# Swapping side chains on a minibinder for a peptidyl-prolyl cis-trans isomerase

A phenylalanine stands on a strand of the target, a peptidyl-prolyl cis-trans isomerase, where a strand and a helix of a 79-residue minibinder meet over its ring. Every structure and outcome here is a computed prediction, and no binding has been measured.

Target: MQIAKDKVAEIDYILRVEGEIVDRSEDGEPLTYLHGHGNIIPGLEKALEGKSAGDQVKATVTPEEGYGVYDEENTDQLDLADFDDDVEVGATYFGETDGGELVPFTVLGLSGDKVEVDYNHMLAGETLDFEVTVRSVRDATPEELEHGHAHFDGMDADFDEDE

Starting binder: QVKYYNSKYFIGGGISIDLGDSKIAKKQVEEIRNNKSKLERLRKVLEVLIKYKSLELHNYKIALEVYEEVEYELKKLKQ

Backbone model:
Amino acid sequence: MQIAKDKVAEIDYILRVEGEIVDRSEDGEPLTYLHGHGNIIPGLEKALEGKSAGDQVKATVTPEEGYGVYDEENTDQLDLADFDDDVEVGATYFGETDGGELVPFTVLGLSGDKVEVDYNHMLAGETLDFEVTVRSVRDATPEELEHGHAHFDGMDADFDEDE
Amino acid sequence: QVKYYNSKYFIGGGISIDLGDSKIAKKQVEEIRNNKSKLERLRKVLEVLIKYKSLELHNYKIALEVYEEVEYELKKLKQ
């Protein structure tokens, strides 16, 4: 069975940026995702299209197909008084637009009563070097297709935290 | 050794979630499991992260696990 739209794949992966490992699956815990729905970055989705269990894939993903091109204008200064929580450099917070849309940002630093923030993804502008092993491919369930993302086996149907 | 760039998310109302460690994240949901408004805020934030913004892959995995747990806890509070 090949990875295609509406398939659920399990992958083991390593992500390198400038030779450093910045993300990877843990041993025995592959990433499960629903393909063709934008749940992973587009460059990686393209690289996995048509692959089958046992395939090993090396992919270099440009910023445009990764976490975006870095935009220096995608920054702002916010008032420290507007934060409900303590401000931590490098942590992610959420602002709300006039339309009620949540917008994540990271804190770059503090300057007096101002907080310098960045709306770019932390990996924006980076070239991404992936090494992937495809572990399994299956058809998505009707529930996974309706929700637009993969589920753990039995999670939606009979998941019970008290188990 | 893996150095995750982004693991801590402050979602407002004194709530944070660690999307870099599944055990920490589950404990954070447990701390608010009886608070409907906090669970609803966390769900809203997770929906934004999962459906409309690309996460790093380790964040995505944990965000999805946490989202399912938040949905389960909200269903319990409706009953």

That phenylalanine is the target's F94. Each step alters the baseline, the best design so far, and every swap is in the binder.

## E69Y

E69, in binder helix 3, lies near the like charge of target E161. True or false: E69Y weakens binding.

False; predicted binding barely shifts, and the baseline stays. The tyrosine removes the charge pairing and rests against target F159, but this region seems to offer little reward.

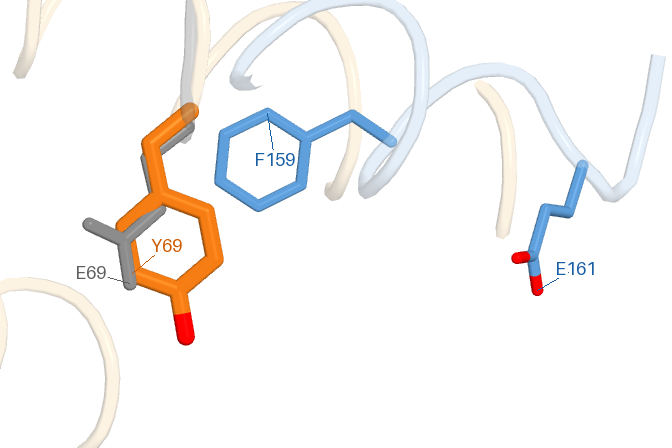
E69Y beside target F159 and E161, with the old side chain gray, the new one orange and target residues blue. Each close-up shows one of several predicted models, with close polar atoms joined by dashes; the discussion ignores those that don't recur across predictions.

## Y9F, F10Y and L55V

On the binder's strand, Y9 touches target T92 and F94, while F10 touches D85, E88, A91 and Y93. Loop residue L55 makes a backbone hydrogen bond to target Y67. With all three swaps, does the binder hold on differently?

Not really; the modelled hold is as before, and none is kept. F9 and V55 retain the old contacts, and Y10 hydrogen-bonds to target E88. The swaps may be individually mild or may cancel.

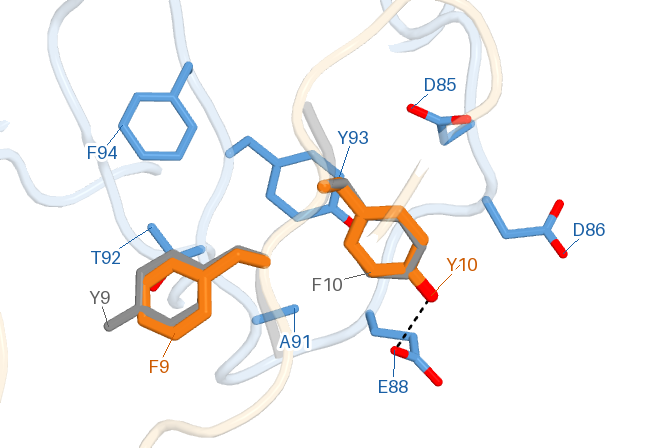
F10Y and Y9F with target D85, E88, Y93, F94 and their neighbours.

## K53G

Binder loop residue K53 has no steady partner on the target. Is binding lost with K53G?

No, it is predicted to be preserved, and the baseline stands. The glycine only grazes the target from G38 to I41, so the lysine probably contributes little here.

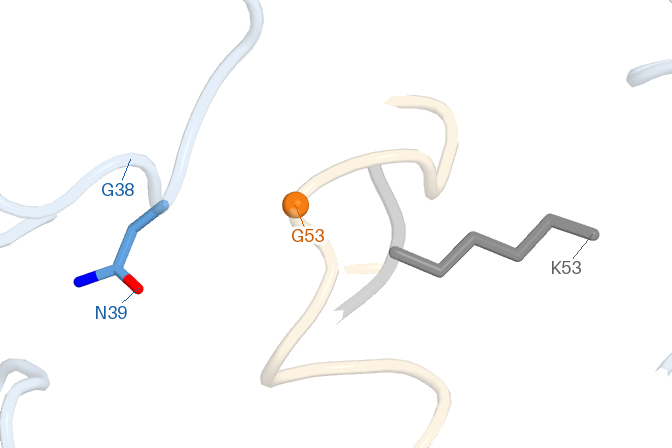
K53G near target G38 and N39, with the old binder laid onto the new pose.

## Y9M

Binder Y9 lies against target T92 and F94. Is binding preserved, improved or reduced following Y9M?

Preserved, in the prediction, so the tyrosine stays. Methionine covers the same residues, suggesting that a flexible nonpolar chain can stand in for the ring.

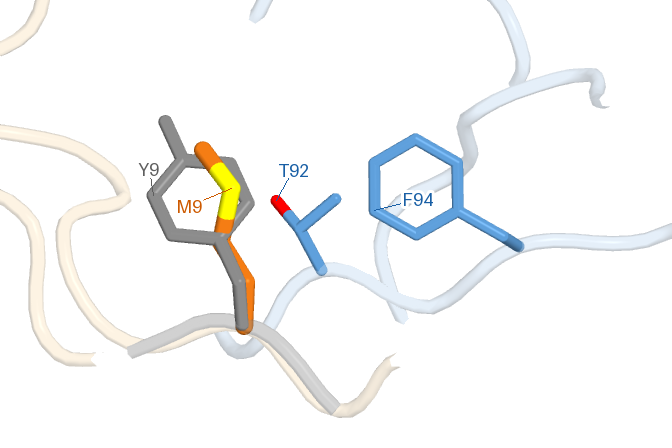
Y9M beside target T92 and F94.

## F10L

Binder F10 spreads across target D85, E88, A91 and Y93, and its backbone pairs with T92. True or false: F10L weakens binding.

True; predicted binding weakens, and the swap is dropped. Leucine keeps the backbone pairing, but its side chain reaches only Y93. This patch probably needs the breadth of a ring.

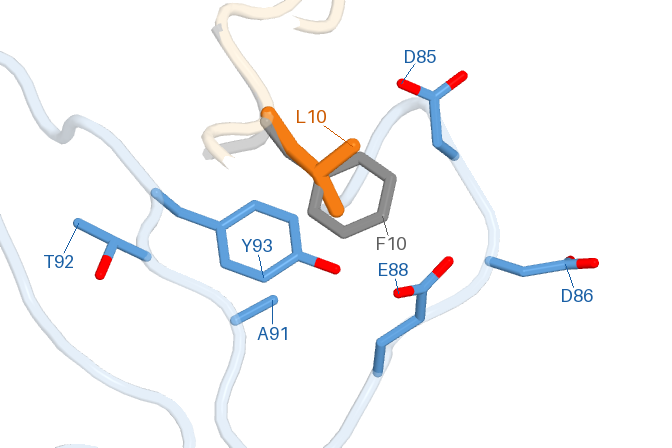
F10L with target D85, D86, E88, A91, T92 and Y93.

## L49I

L49, in binder helix 2, leans on target F94. With isoleucine there, does the binder hold on differently?

Yes, it is expected to lose some hold, so leucine remains. I49 still touches F94, while binder E56 leaves target L123. Branching next to the backbone may suit this helix less well, though the contacts do not settle the cause.

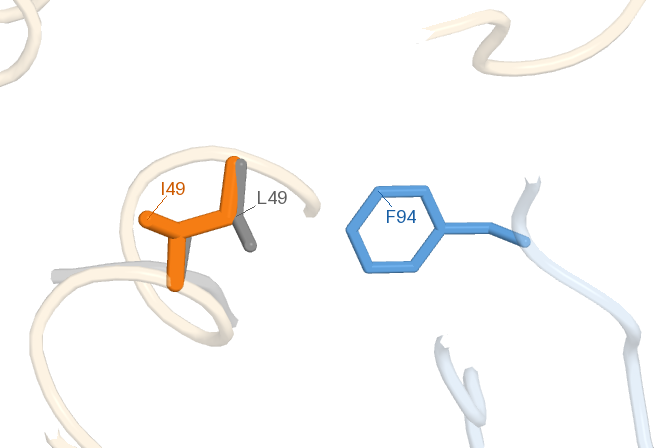
L49I beside target F94.

## N6K

Binder loop residue N6 hydrogen-bonds to target T92 and touches M122. Is binding lost with N6K?

Yes, predicted binding declines, and N6 stays. Lysine loses the hydrogen bond and merely brushes target G90, T92, T106 and M122. A compact polar side chain probably fits better than a long one.

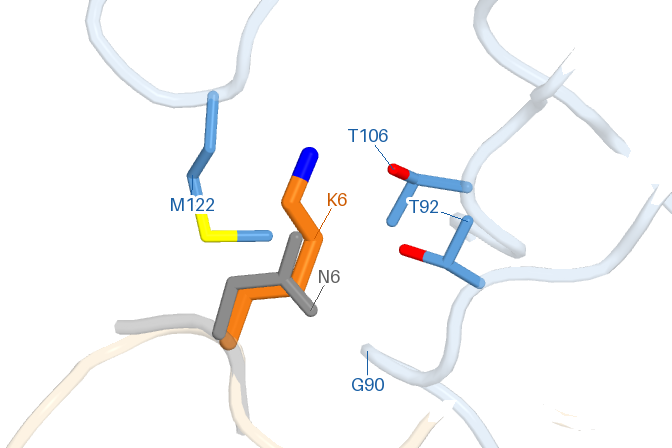
N6K among target G90, T92, T106 and M122.

## N59Q

N59, in binder helix 3, makes no lasting target contact. Is binding preserved, improved or reduced following N59Q?

Greatly improved, by prediction, and this becomes the baseline. Q59 has no steady partner either. Elsewhere, binder K3 pairs its backbone with target I21, N6 trades its T92 hydrogen bond for contact with G90, and F10 leaves E88. Glutamine favors helices more than asparagine does and may steady helix 3, but the contacts alone do not explain the gain.

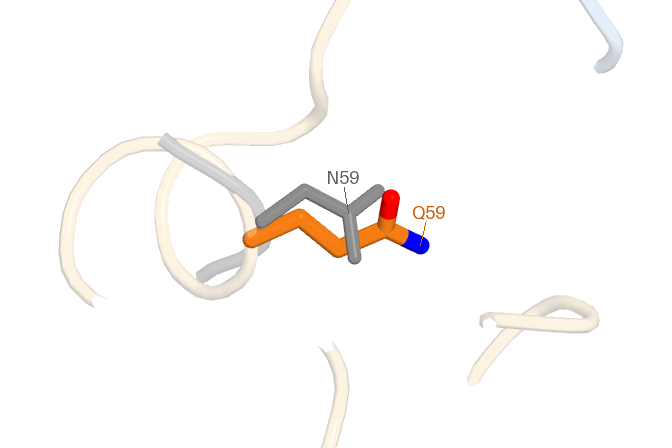
N59Q, with no target residue close enough to be drawn.

## F10Y, L55V and E69M

Binder F10 now touches target A91 and Y93, L55 bonds through its backbone to Y67, and E69 grazes M155. True or false: these swaps together weaken binding.

True, according to the prediction, and all are dropped. Y10 adds contact with target D85 and a hydrogen bond to E88, V55 keeps its backbone bond, and M69 meets F159. These favorable-looking contacts do not account for the decline, and no single swap can be blamed.

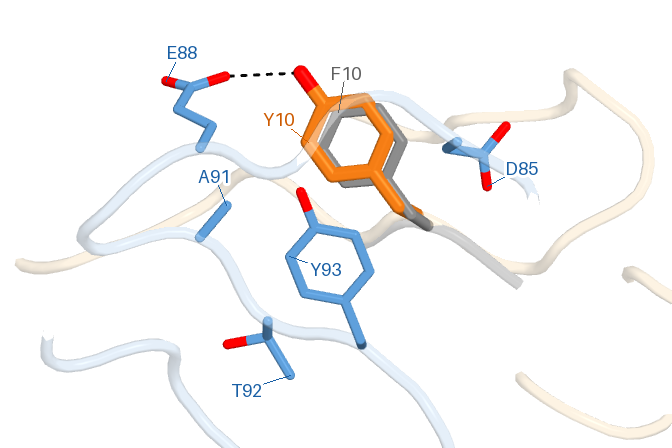
F10Y with target D85, E88, A91, T92 and Y93.

## N6D, F10P and K53E

Binder N6 rests against target G90, F10 pairs its backbone with T92, and K53 now touches G38. With these swaps, does the binder hold on differently?

Yes, the predicted hold is far weaker, and the baseline stays. D6 only skims target G90 and A91, E53 has no steady partner, and P10 loses the T92 pairing. Proline lacks the amide hydrogen that strand pairing uses, and added negative charge may suit this acidic target poorly. Their shares cannot be separated.

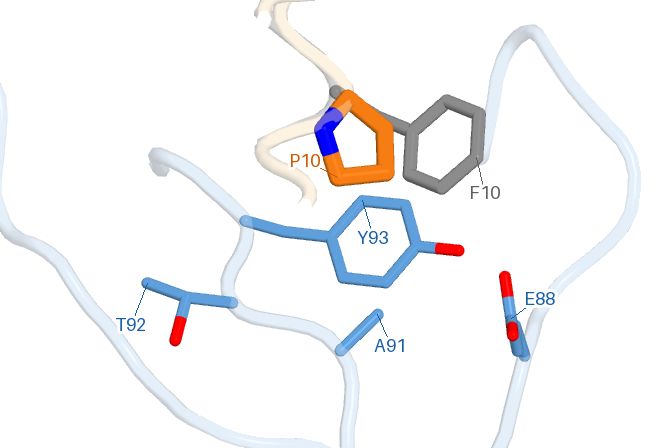
F10P with target E88, A91, T92 and Y93.

## K8Q, K44W and Y67L

Binder K8, on the strand, forms a salt bridge with target E88. K44 in helix 2 touches target L102, and the binder's own Y67 in helix 3 touches target H149. Is binding lost with these swaps?

Yes, predicted binding falls steeply, so none is kept. Q8 retains backbone pairing with target T92 but loses the salt bridge, W44 still meets L102, and L67 loses steady contact. Either loss could matter, as could the tryptophan's bulk.

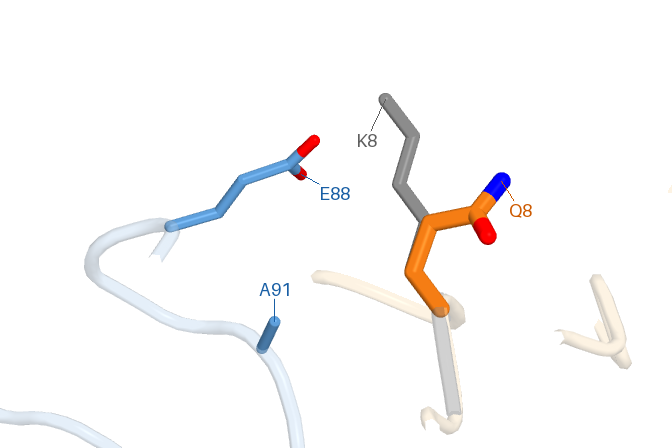
K8Q beside target E88 and A91.

## L49R, E68D and K75E

Binder L49 touches target F94. In helix 3, E68 touches target H151 near the like charge of D156, and K75 lies against F159 and hydrogen-bonds to its backbone. Is binding preserved, improved or reduced following these swaps?

Sharply reduced, in the prediction, and they are discarded. The binder cannot be placed reliably, so its new contacts are unknown. Forcing a charge against F94 is one plausible cause, and turning a lysine into an acid near the target's acidic tail is another.

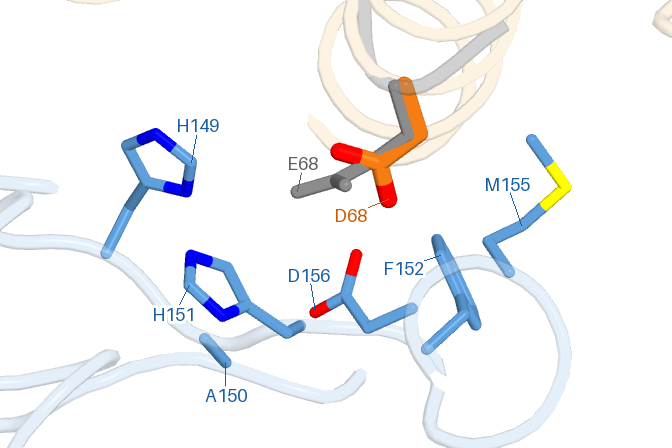
E68D near target H151, F152, M155 and D156, with the variant laid onto the earlier design's pose.

## V45A

V45, in binder helix 2, touches target F94. True or false: V45A weakens binding.

False; computed binding hardly moves, and the baseline stays. Alanine still reaches F94, while binder V48 shifts from target L102 to P104. A small nonpolar side chain appears sufficient.

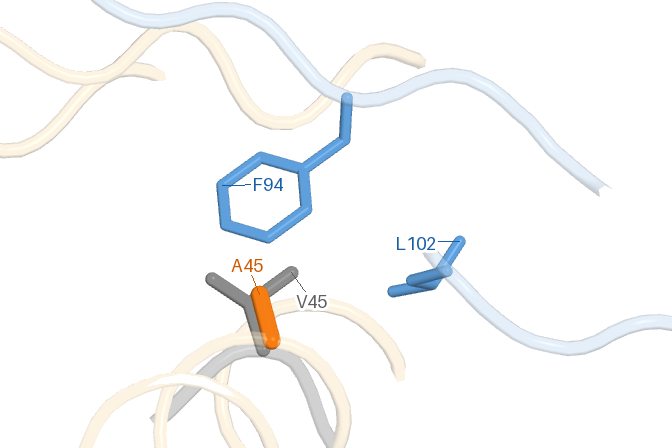
V45A with target F94 and L102.

## Y9F

Binder Y9 sits against target T92 and F94. With phenylalanine as the only swap, does the binder hold on differently?

Yes, its modelled hold weakens, and tyrosine stays. F9 touches the same residues, leaving the decline unexplained. Since Y9M, and Y9F with other swaps, were tolerated on the earlier baseline, the hydroxyl cannot be called essential.

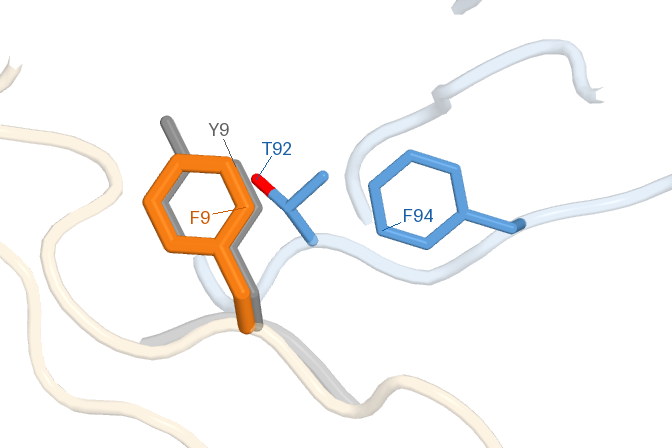
Y9F beside target T92 and F94.

## K3R, F10R and K61R

Binder loop residue K3 forms a salt bridge with target E20, and F10 touches A91 and Y93. K61, in helix 3, bridges to target E29 and touches L31. Is binding lost with arginine at all three?

Yes, binding is predicted to decline, and the baseline stands. R3 loses the E20 bridge, R10 gains one with E88 but leaves A91, and R61 keeps E29 but leaves L31. The new charge pair may not repay the lost contacts.

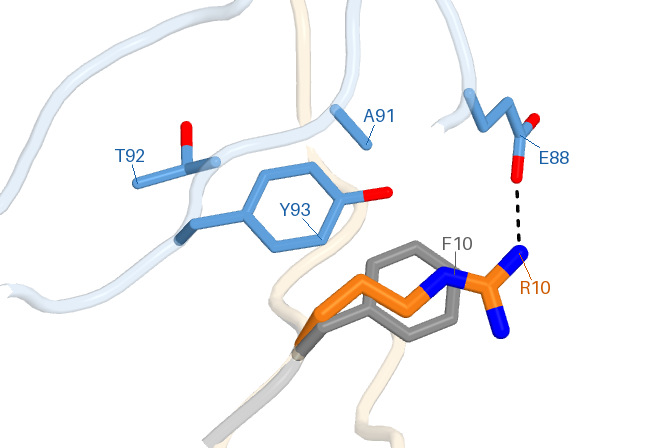
F10R with target E88, A91, T92 and Y93.

## N6M

Binder N6 rests against target G90. Is binding preserved, improved or reduced following N6M?

Much reduced, as modelled, so asparagine remains. Methionine only brushes target G90 and M122, and binder K3 loses its backbone pairing with I21. As with lysine, a longer side chain seems to sit poorly in this loop.

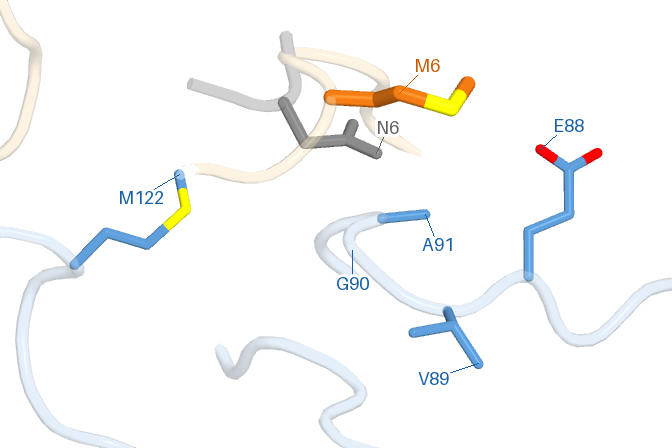
N6M with target E88, V89, G90, A91 and M122.

## V2I, F10Y and E56T

Binder loop residue V2 touches target I21, V22 and R24, and F10 touches A91 and Y93. E56, also in a loop, touches target L123 near the like charge of D23. True or false: these swaps together weaken binding.

False; predicted binding strengthens, and all three enter the baseline. I2 just grazes target M122, T56 rests against it, and Y10 reaches D85 and hydrogen-bonds to E88. Binder N6 gains hydrogen bonds to E88 and the G90 backbone. Relief of repulsion at D23 and a richer polar network may both help, but no swap earns the credit alone.

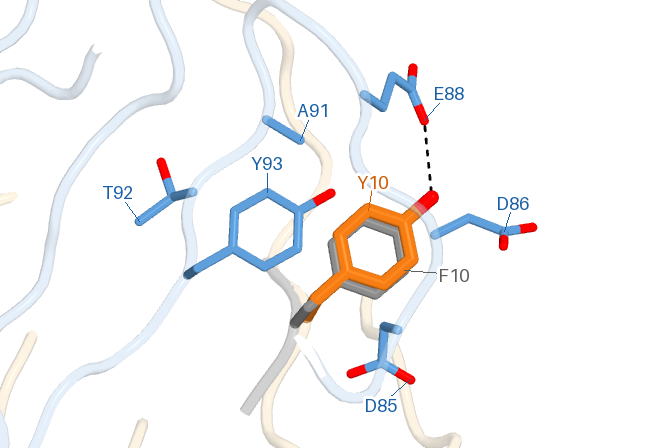
F10Y with target D85, D86, E88, A91, T92 and Y93.

## L55V

Binder L55 now makes only glancing contact with target Y67 and H121. With valine there, does the binder hold on differently?

Yes, it is predicted to hold better, and V55 joins the baseline. Its backbone hydrogen-bonds to target H121 as binder S54 gives up such a bond, and T56 settles against D23. The smaller side chain may help the loop seat itself. Earlier combinations containing L55V brought no gain, so the benefit probably depends on the surrounding residues.

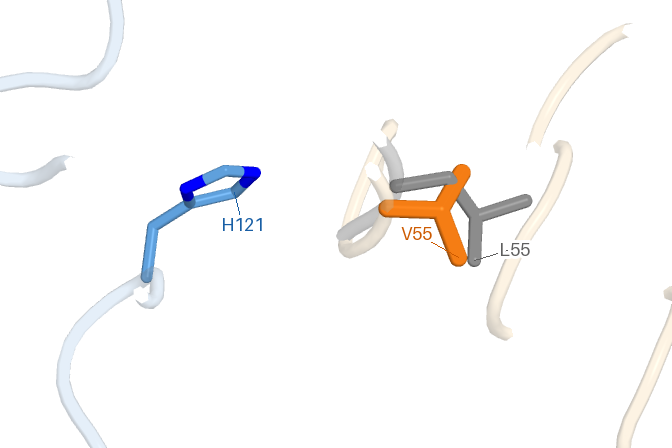
L55V beside target H121.

## What this target wants

The best design carries V2I, F10Y, L55V, E56T and N59Q. It is predicted to bind far better than the start, with a confidently modelled interface.

Final binder: QIKYYNSKYYIGGGISIDLGDSKIAKKQVEEIRNNKSKLERLRKVLEVLIKYKSVTLHQYKIALEVYEEVEYELKKLKQ

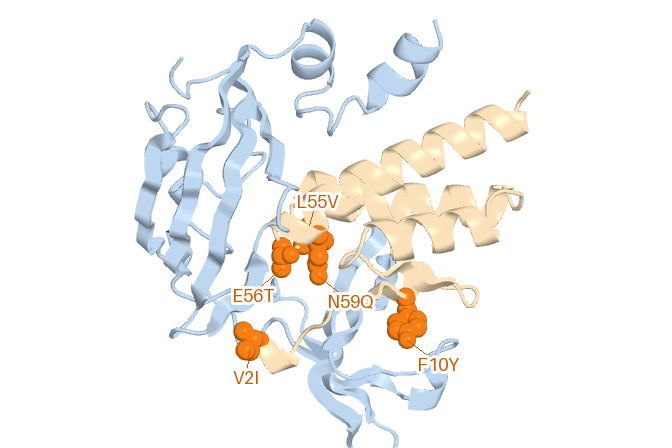
The final complex, with the target pale blue, the binder pale orange and side chains that differ from the start as orange spheres.

The predictions favor a binder strand that pairs with target T92, with an aromatic ring at position 10 over A91 and Y93. Around target E88, they favor the compact asparagine at 6, and the best design adds K8's salt bridge and Y10's hydrogen bond. Target F94 appears to want nonpolar cover: tyrosine at binder position 9, a small side chain at 45 and leucine at 49.

Around target D23, H121 and M122, the favored loop has small, uncharged V55 and T56. It leads into helix 3, where glutamine at 59 gives the largest predicted gain without a steady contact of its own. Binder L57 nestles among target Y13, L31, I40 and F130, though no swap tests it, and K61 pairs with target E29.

The predictions disfavor long side chains at binder position 6, leucine at 10, isoleucine at 49 and, on the later baseline, phenylalanine at 9. Proline in the strand, charge against F94, loss of the K8 salt bridge and extra acids also look risky, although each is seen only alongside other swaps.